Side-chain swaps in a minibinder against a YchJ-like protein

The site on the YchJ-like middle NTF2-like domain-containing protein of Syntrophotalea acetylenica posed a mixed chemical problem: a binder had to cover aromatic and aliphatic side chains while accommodating nearby charges of both signs. Every structure and outcome here came from computational prediction, and none from an assay.

Target sequence: MADNSGKNAHMLQEAAQLVLNRCEAFRRNDFRFIFSTYHKDAPFLQAFATCEEYLQYARQHLQGAFRILSCRVIGMRSVAGDEAQVLFCLEVACSGVVQSTVELACIRRVGEKLHYHSGAKRNLSEFSGRVENITFEDFLDSDSLLFF

Starting binder, 94 residues: SERIRELARELFAIIMMVDVPGKDASPEMFKELRRIGKDVHKNLGKRENLKKIARRLISLMKKILEEVEMPPEQREAVEEVLRRAEEVLRKLEE

Predicted starting complex, target first:
């Protein structure tokens, strides 16, 4: 039997890398890549019948709407054998205002590949301590979930 | 219809871009904003439901502008969100 702790560490590093790759894709307006990373059951994909519908939405509403200044992973965990969760902090310039959010990404394995399933976002201003003290328990309330 | 779905996607994009200063905003304001976003997602193509949801968003933005102290640039950003939400509601009512 392969070492499960080694497999989990590899999965978590791949999940963190998926988050970072998606952030870079947003910076480059590579929305086709973003669409390709979604899990087939991702709730946000239900808003779109086709990749072309997503691309039209992204060009209309996301392209030029904000600029990602930084994306930093602050935590990773395995929830089940096929799901990883990644906490990350995002710094975004939007309409001349710099804002920071903390996001939870739920990432699921299908076969040998990881896919972005869903996420939740909270403003950093909702927290009073250091960003490194934010934990997965801060996202347990289902009302905090946002789809994107 | 496709027009109604496009208006829902615009509401969703607006909601995703809203940033409310957290120190002076109540936890209830953040929760309501998140609920509105989830409700838009659940109601794609449902004109009457989207009208109700757009009115909830407009009411929330007005409450934020009345009750939350914020820098001028942030106030202008929230006012723009309000204008966009009002325009979407107007189109839904047509």
């Amino acid at each position: 039997m392969a070492d499960n702790s080694g497999k989990n560490a590899h999965m978590l590093q791949e999940a963190a890398q998926l988050v970072l790759n998606r952030c870079e894709a947003f910076r480059r307006n590579d929305f086709r890549f973003i669409f390709s990373t979604y899990h087939k059951d991702a709730p946000f994909l239900q808003a779109f019948a086709t990749c072309e519908e997503y691309l039209q939405y992204a060009r209309q509403h996301l392209q030029g709407a904000f600029r990602i200044l930084s994306c930093r992973v602050i935590g990773m965990r395995s929830v089940a054998g096929d799901e990883a969760q990644v906490l990350f902090c995002l710094e975004v310039a939007c309409s001349g205002v710099v804002q920071s959010t903390v996001e939870l990404a739920c990432i699921r394995r299908v076969g040998e590949k990881l896919h972005y399933h869903s996420g939740a976002k909270r403003n950093l201003s909702e927290f009073s301590g250091r960003v490194e003290n934010i934990t997965f328990e801060d996202f347990l309330d289902s009302d905090s979930l946002l789809f994107f | 219809s496709e027009r109604i779905r496009e208006l829902a996607r615009e509401l969703f994009a607006i909601i995703m871009m809203v940033d409310v200063p957290g120190k002076d905003a109540s936890p209830e304001m953040f929760k309501e904003l998140r609920r509105i976003g989830k409700d838009v997602h659940k109601n794609l193509g449902k004109r009457e439901n989207l009208k109700k949801i757009a009115r909830r968003l407009i009411s929330l933005m007005k409450k934020i502008l009345e009750e939350v102290e914020m820098p001028p640039e942030q106030r202008e950003a929230v006012e723009e969100v309000l204008r966009r939400a009002e325009e979407v509601l107007r189109k839904l009512e047509e």

Each mutant carried one or more swaps in the binder and was compared with the reference, meaning the best design up to that point.

The first mutant combined Glu10 to Asn, Arg34 to Ala, Arg35 to Gln and Lys38 to Arg, and scored far below the starting design. On binder helix 2, Arg34 and Arg35 gave up salt bridges to target Glu126 and Asp143, respectively. A new bridge from Arg38 to target Asp143 and a hydrogen bond from Asn10 to target His61 apparently could not compensate.

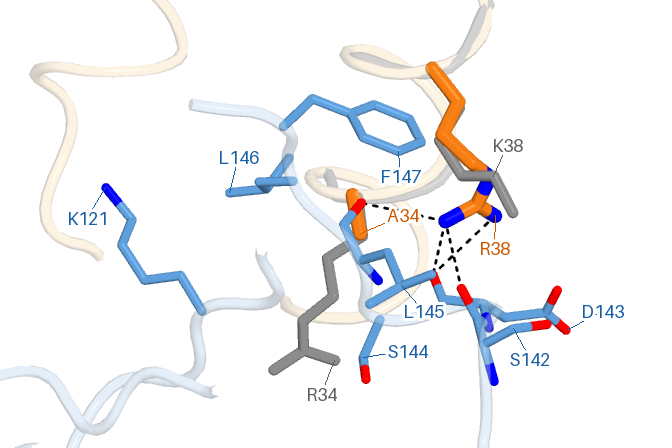
Arg34 to Ala and Lys38 to Arg near target Ser142, Asp143 and Leu145, with old side chains gray, new ones orange and target residues blue. Throughout, dashed lines are the polar contacts of just the one model drawn; the description keeps to bonds found in a majority of the models.

Arg34 to Ala alone scored below the reference. Arginine had paired with target Glu126 and lain against target Asp143, Ser144 and Leu146, whereas alanine only grazed that loop. Its reach and charge seemed to outweigh any repulsion from nearby target Arg122.

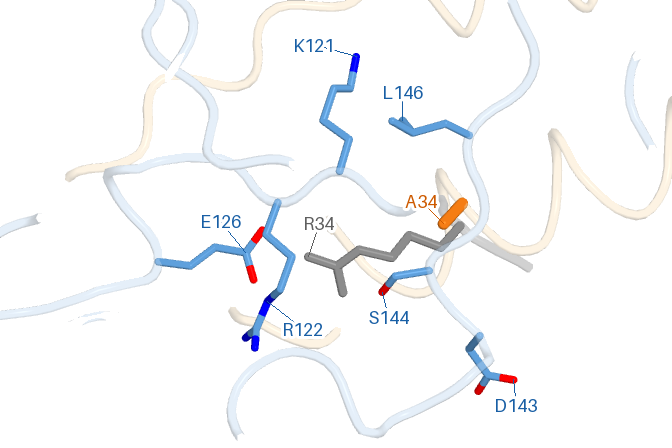
Arg34 to Ala, with target Arg122, Glu126 and Asp143.

Together, Ala13 to Leu, Asp19 to Asn, Arg34 to Asp and Arg35 to Tyr scored far below the reference. The binder could not be placed reliably, so its new contacts were unknown. Putting an acid where arginine had faced acidic target residues was one plausible cause.

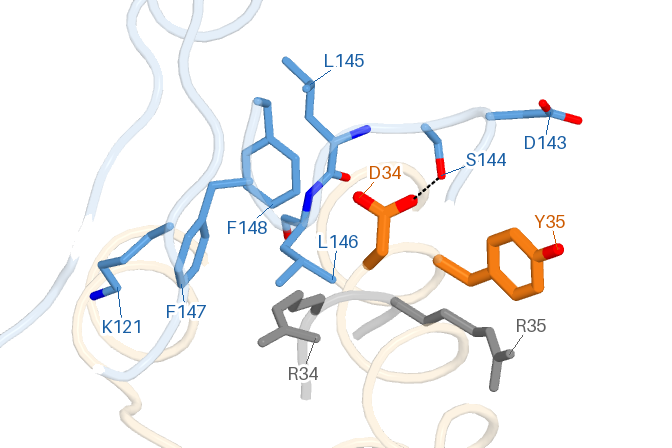
Arg34 to Asp and Arg35 to Tyr, with target Asp143, Ser144 and Leu146.

A mutant with Asp19 to Thr and Gln in place of His41 scored above the reference and replaced it. On helix 1, Thr19 lost aspartate's hydrogen bond to target Asn123 but rested against target Val97 as well as Gln99. On helix 2, the hydrogen bond from position 41 moved from the backbone of target Pro43 to that of Phe147. Either swap could have supplied the gain.

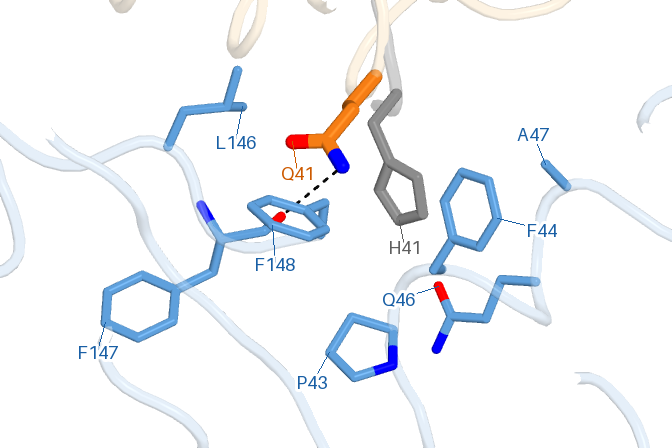
His41 to Gln, with target Pro43, Phe44 and Phe147.

Arg5 to Glu, Glu10 to Lys, Phe12 to Leu and Gly22 to Asp, all on helix 1, scored far below the new reference. Position 5 lost its hydrogen bond to the backbone of target Ala47. Phe12 had nestled against target Phe44, Leu146 and Phe148, while the smaller leucine made only glancing contacts. Both losses probably loosened the helix's hold.

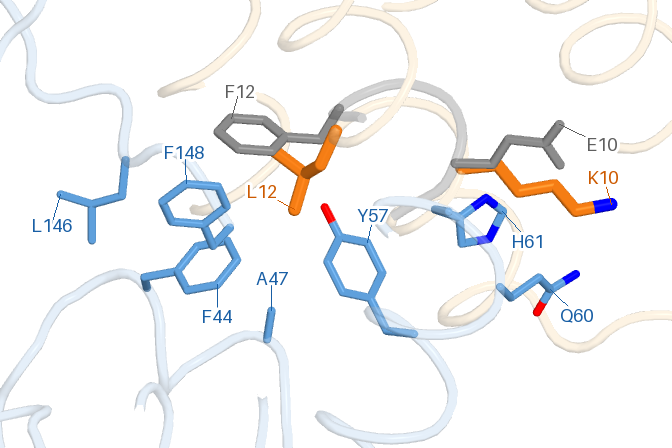
Phe12 to Leu and Glu10 to Lys, with target Phe44, Tyr57 and His61.

The mutant carrying Ala13 to Thr, Phe30 to Thr, Gly37 to Tyr and Glu73 to Ile also scored far below the reference. Thr13 hydrogen-bonded to target Tyr57, Tyr37 met target Leu146 and Phe147, and Ile73 met target Val97. However, Thr30 kept little of the ring's contact, and binder Phe12 changed partners, suggesting that added bulk had disturbed the existing fit.

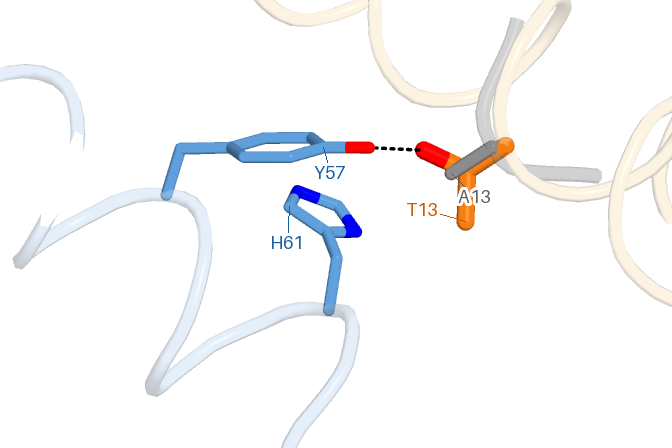
Ala13 to Thr, with target Tyr57 and His61.

On its own, Phe30 to Leu scored below the reference. The ring on helix 2 had covered target Asn123 and Glu126, but leucine reached only the latter, and binder Lys38 lost contacts with target Leu145 and Leu146. A broad, flat side chain appeared to suit this polar surface.

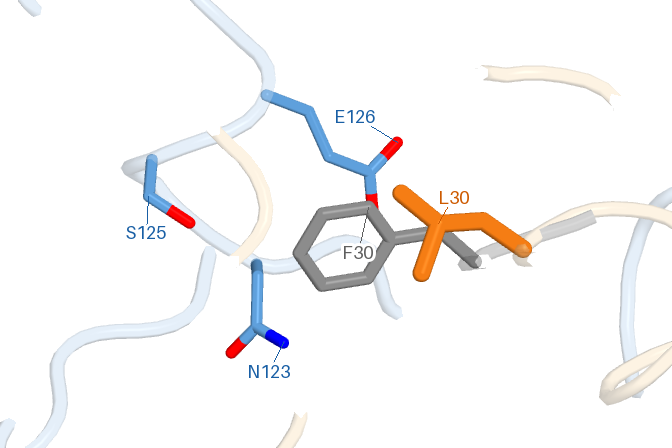
Phe30 to Leu, with target Asn123, Ser125 and Glu126.

Combining Arg9 to Met, Glu10 to Ala, Arg34 to Ile and Gln41 to Glu gave a score far below the reference. No trustworthy arrangement of the complex emerged. Arg9 had hydrogen-bonded to the backbone of target Ala47 and lain against target Phe48 and Tyr57, so removing it along with Arg34 may have cost an anchor on each of two helices.

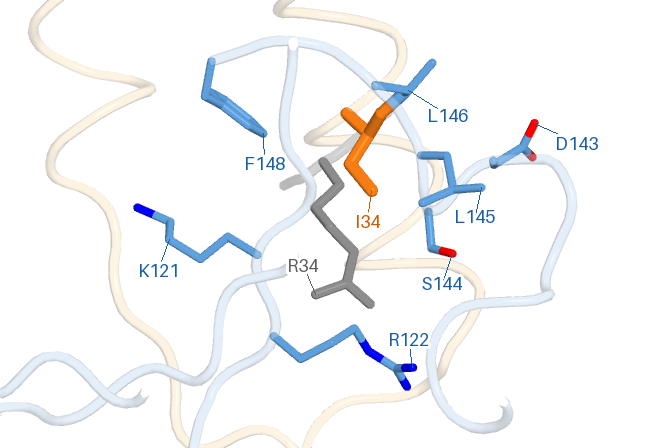
Arg34 to Ile, with target Arg122, Ser144 and Leu146.

Pro21 to Val scored above the reference and was carried forward. Proline, near the end of helix 1, had made no lasting contact, whereas valine settled against Cys94 and Val97 on the target's strands. The binder shifted: Met16 reached target Phe66, Val20 reached target Ala93, and the Thr19 backbone bonded to target Gln99, although some other helix 1 contacts were lost. Nonpolar packing and release from proline's backbone constraint could both have helped.

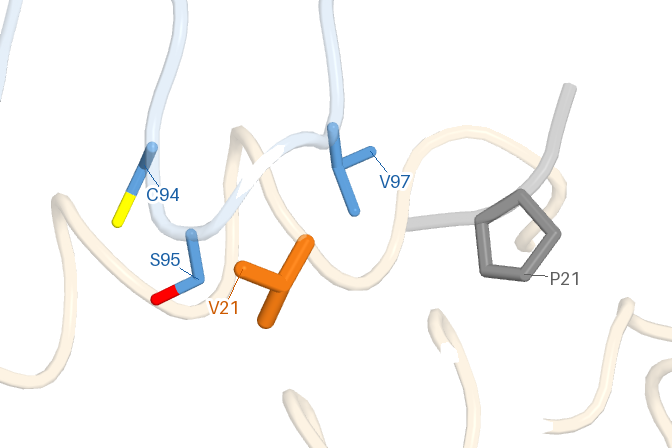
Pro21 to Val, with the old binder laid onto the new pose beside target Cys94, Ser95 and Val97.

Glu2 to Lys with Arg83 to Glu scored level with the reference and was not kept. Lys2 removed a like-charge approach to target Glu53 but formed no steady contact, and position 83 on helix 4 stayed clear of the target.

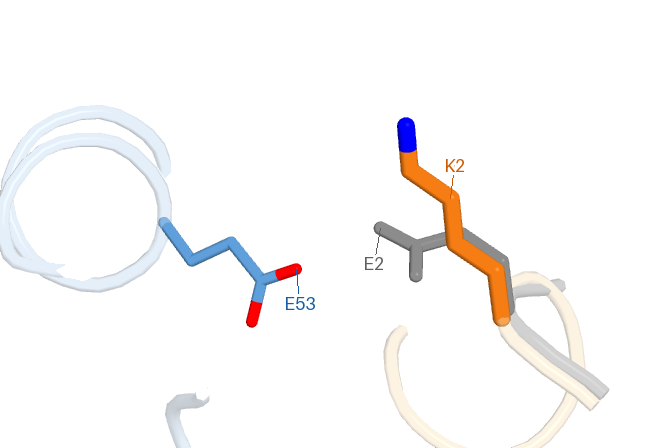
Glu2 to Lys, with target Glu53.

Lys91 to Arg left the score essentially unchanged, and the reference stood. Neither side chain engaged the target from this helix 4 position, and the charge was conserved.

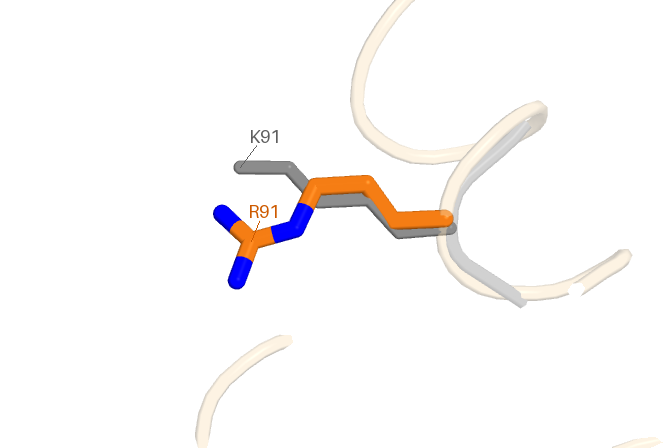
Lys91 to Arg, with no target residue close enough to draw.

Thr19 to Asp, Val21 to Leu, Gln41 to His and Val78 to Phe together scored about even with the reference and were set aside. Leu21 retained valine's target partners, Asp19 bonded to target Lys121 and Asn123, His41 bonded to the backbone of target Pro43, and Phe78 stayed off the interface. The contacts did not explain why these extra bonds brought no gain.

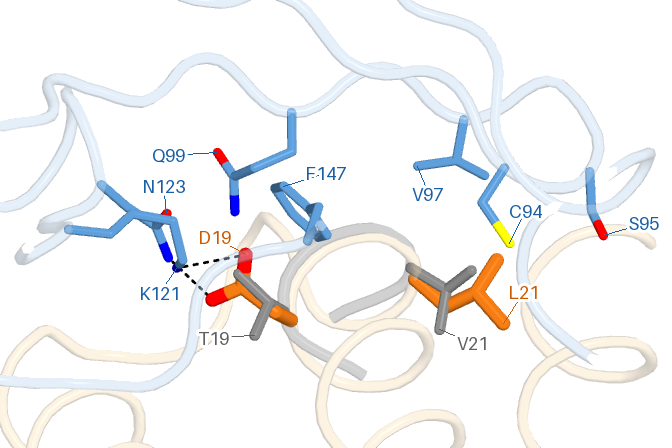
Thr19 to Asp and Val21 to Leu, with target Cys94, Val97, Lys121 and Asn123.

Phe12 to Ile with Met16 to Gln also roughly tied the reference, which stayed. Ile12 lost target Phe44 and Leu146 but kept Leu145. Gln16 preserved methionine's packing against target Phe66 and Phe147 while adding hydrogen bonds to target Tyr57 and the backbone of Leu146 and Phe147. A loss at one position may have offset a gain at the other.

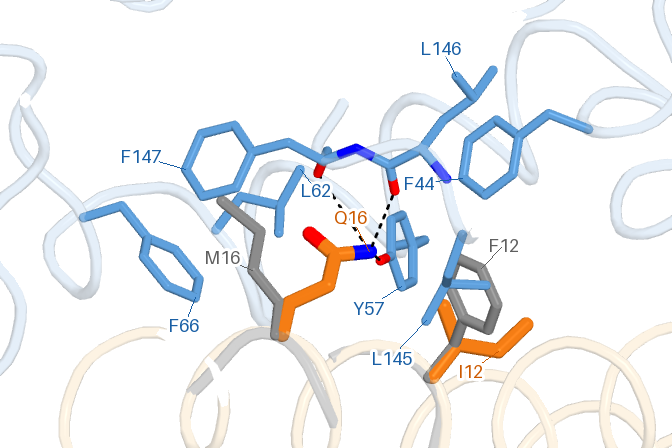
Met16 to Gln and Phe12 to Ile, with target Phe44, Tyr57, Phe66 and Phe147.

Tried alone, Glu2 to Lys scored no differently to speak of and was not adopted. Lysine again found no partner, suggesting that the proximity of binder Glu2 to target Glu53 cost little.

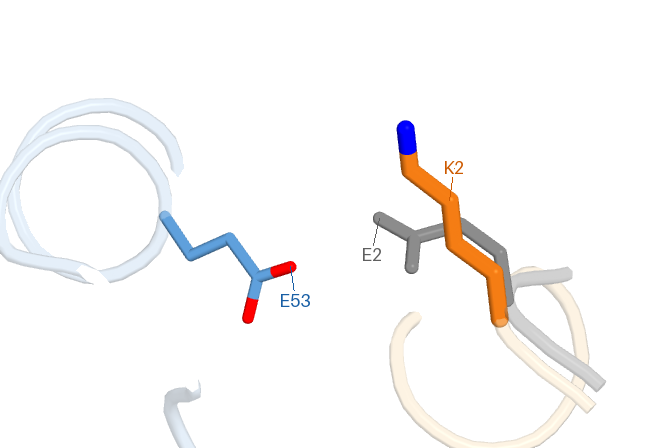
Glu2 to Lys as a single swap, beside target Glu53.

The mutant with Met16 to Glu, Thr19 to Asn, Ser26 to Thr and Arg83 to Glu scored above the reference and took its place. Glu16 still lay against target Phe66 and Phe147, and its carboxylate added a salt bridge to target Lys121. Asn19 kept the backbone bond to target Gln99 and added a hydrogen bond to target Asn123. Thr26, in a loop, and Glu83 made no stable contact, so positions 16 and 19 were the likelier contributors, though neither was isolated.

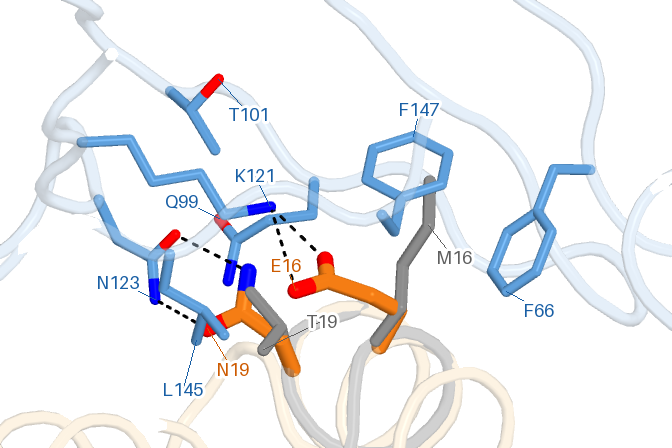
Met16 to Glu and Thr19 to Asn, with target Phe66, Gln99, Lys121 and Asn123.

Ile15 to Leu scored on a par with that reference and was left out. From helix 1, leucine pressed against target Leu145, which isoleucine had only brushed, and binder Asn19 and Leu33 also reached it. More packing on this loop residue seemed to add little.

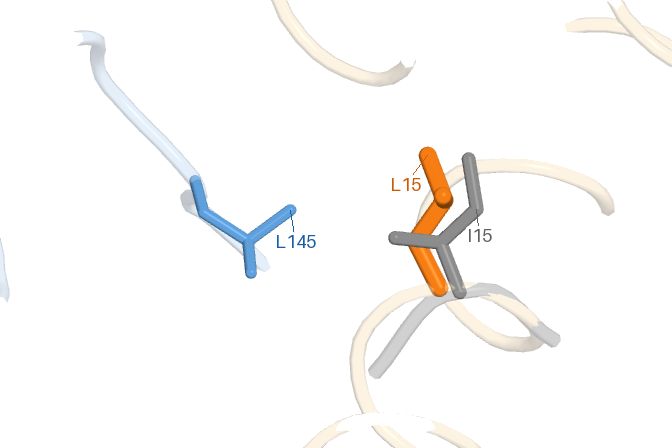
Ile15 to Leu, with target Leu145.

The best design overall carried Met16 to Glu, Asp19 to Asn, Pro21 to Val, Ser26 to Thr, His41 to Gln and Arg83 to Glu. It scored far above the start, with a confidently predicted interface.

Final binder: SERIRELARELFAIIEMVNVVGKDATPEMFKELRRIGKDVQKNLGKRENLKKIARRLISLMKKILEEVEMPPEQREAVEEVLERAEEVLRKLEE

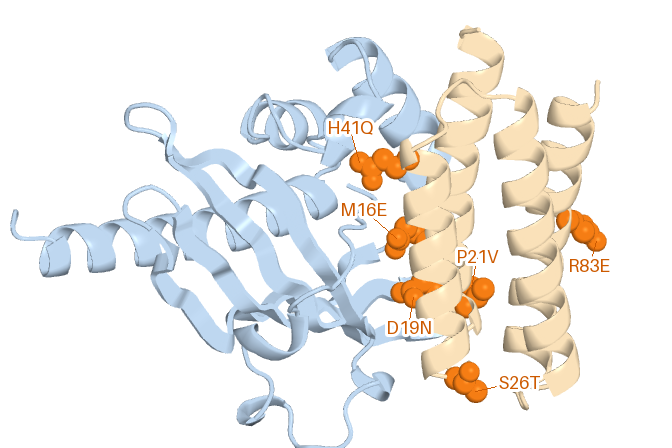
The whole final complex, with the target pale blue, the binder pale orange and side chains that differ from the start as orange spheres.

The predictions favored a binder that held this target mainly through helices 1 and 2. Single swaps gave the clearest preferences: an aliphatic side chain at 21 against target Cys94 and Val97, an aromatic ring at 30 over target Asn123 and Glu126, and arginine at 34 paired with target Glu126. Combined swaps suggested keeping Arg5 and Arg9 for the backbone of target Ala47, a large hydrophobe at 12, a long acidic side chain at 16 for target Lys121, and a compact hydrogen-bonding one at 19. The predictions disfavored proline at 21, smaller side chains at 30 or 34, and removing several interface arginines at once, while the swaps tried at 2, 15 and 91 made little difference.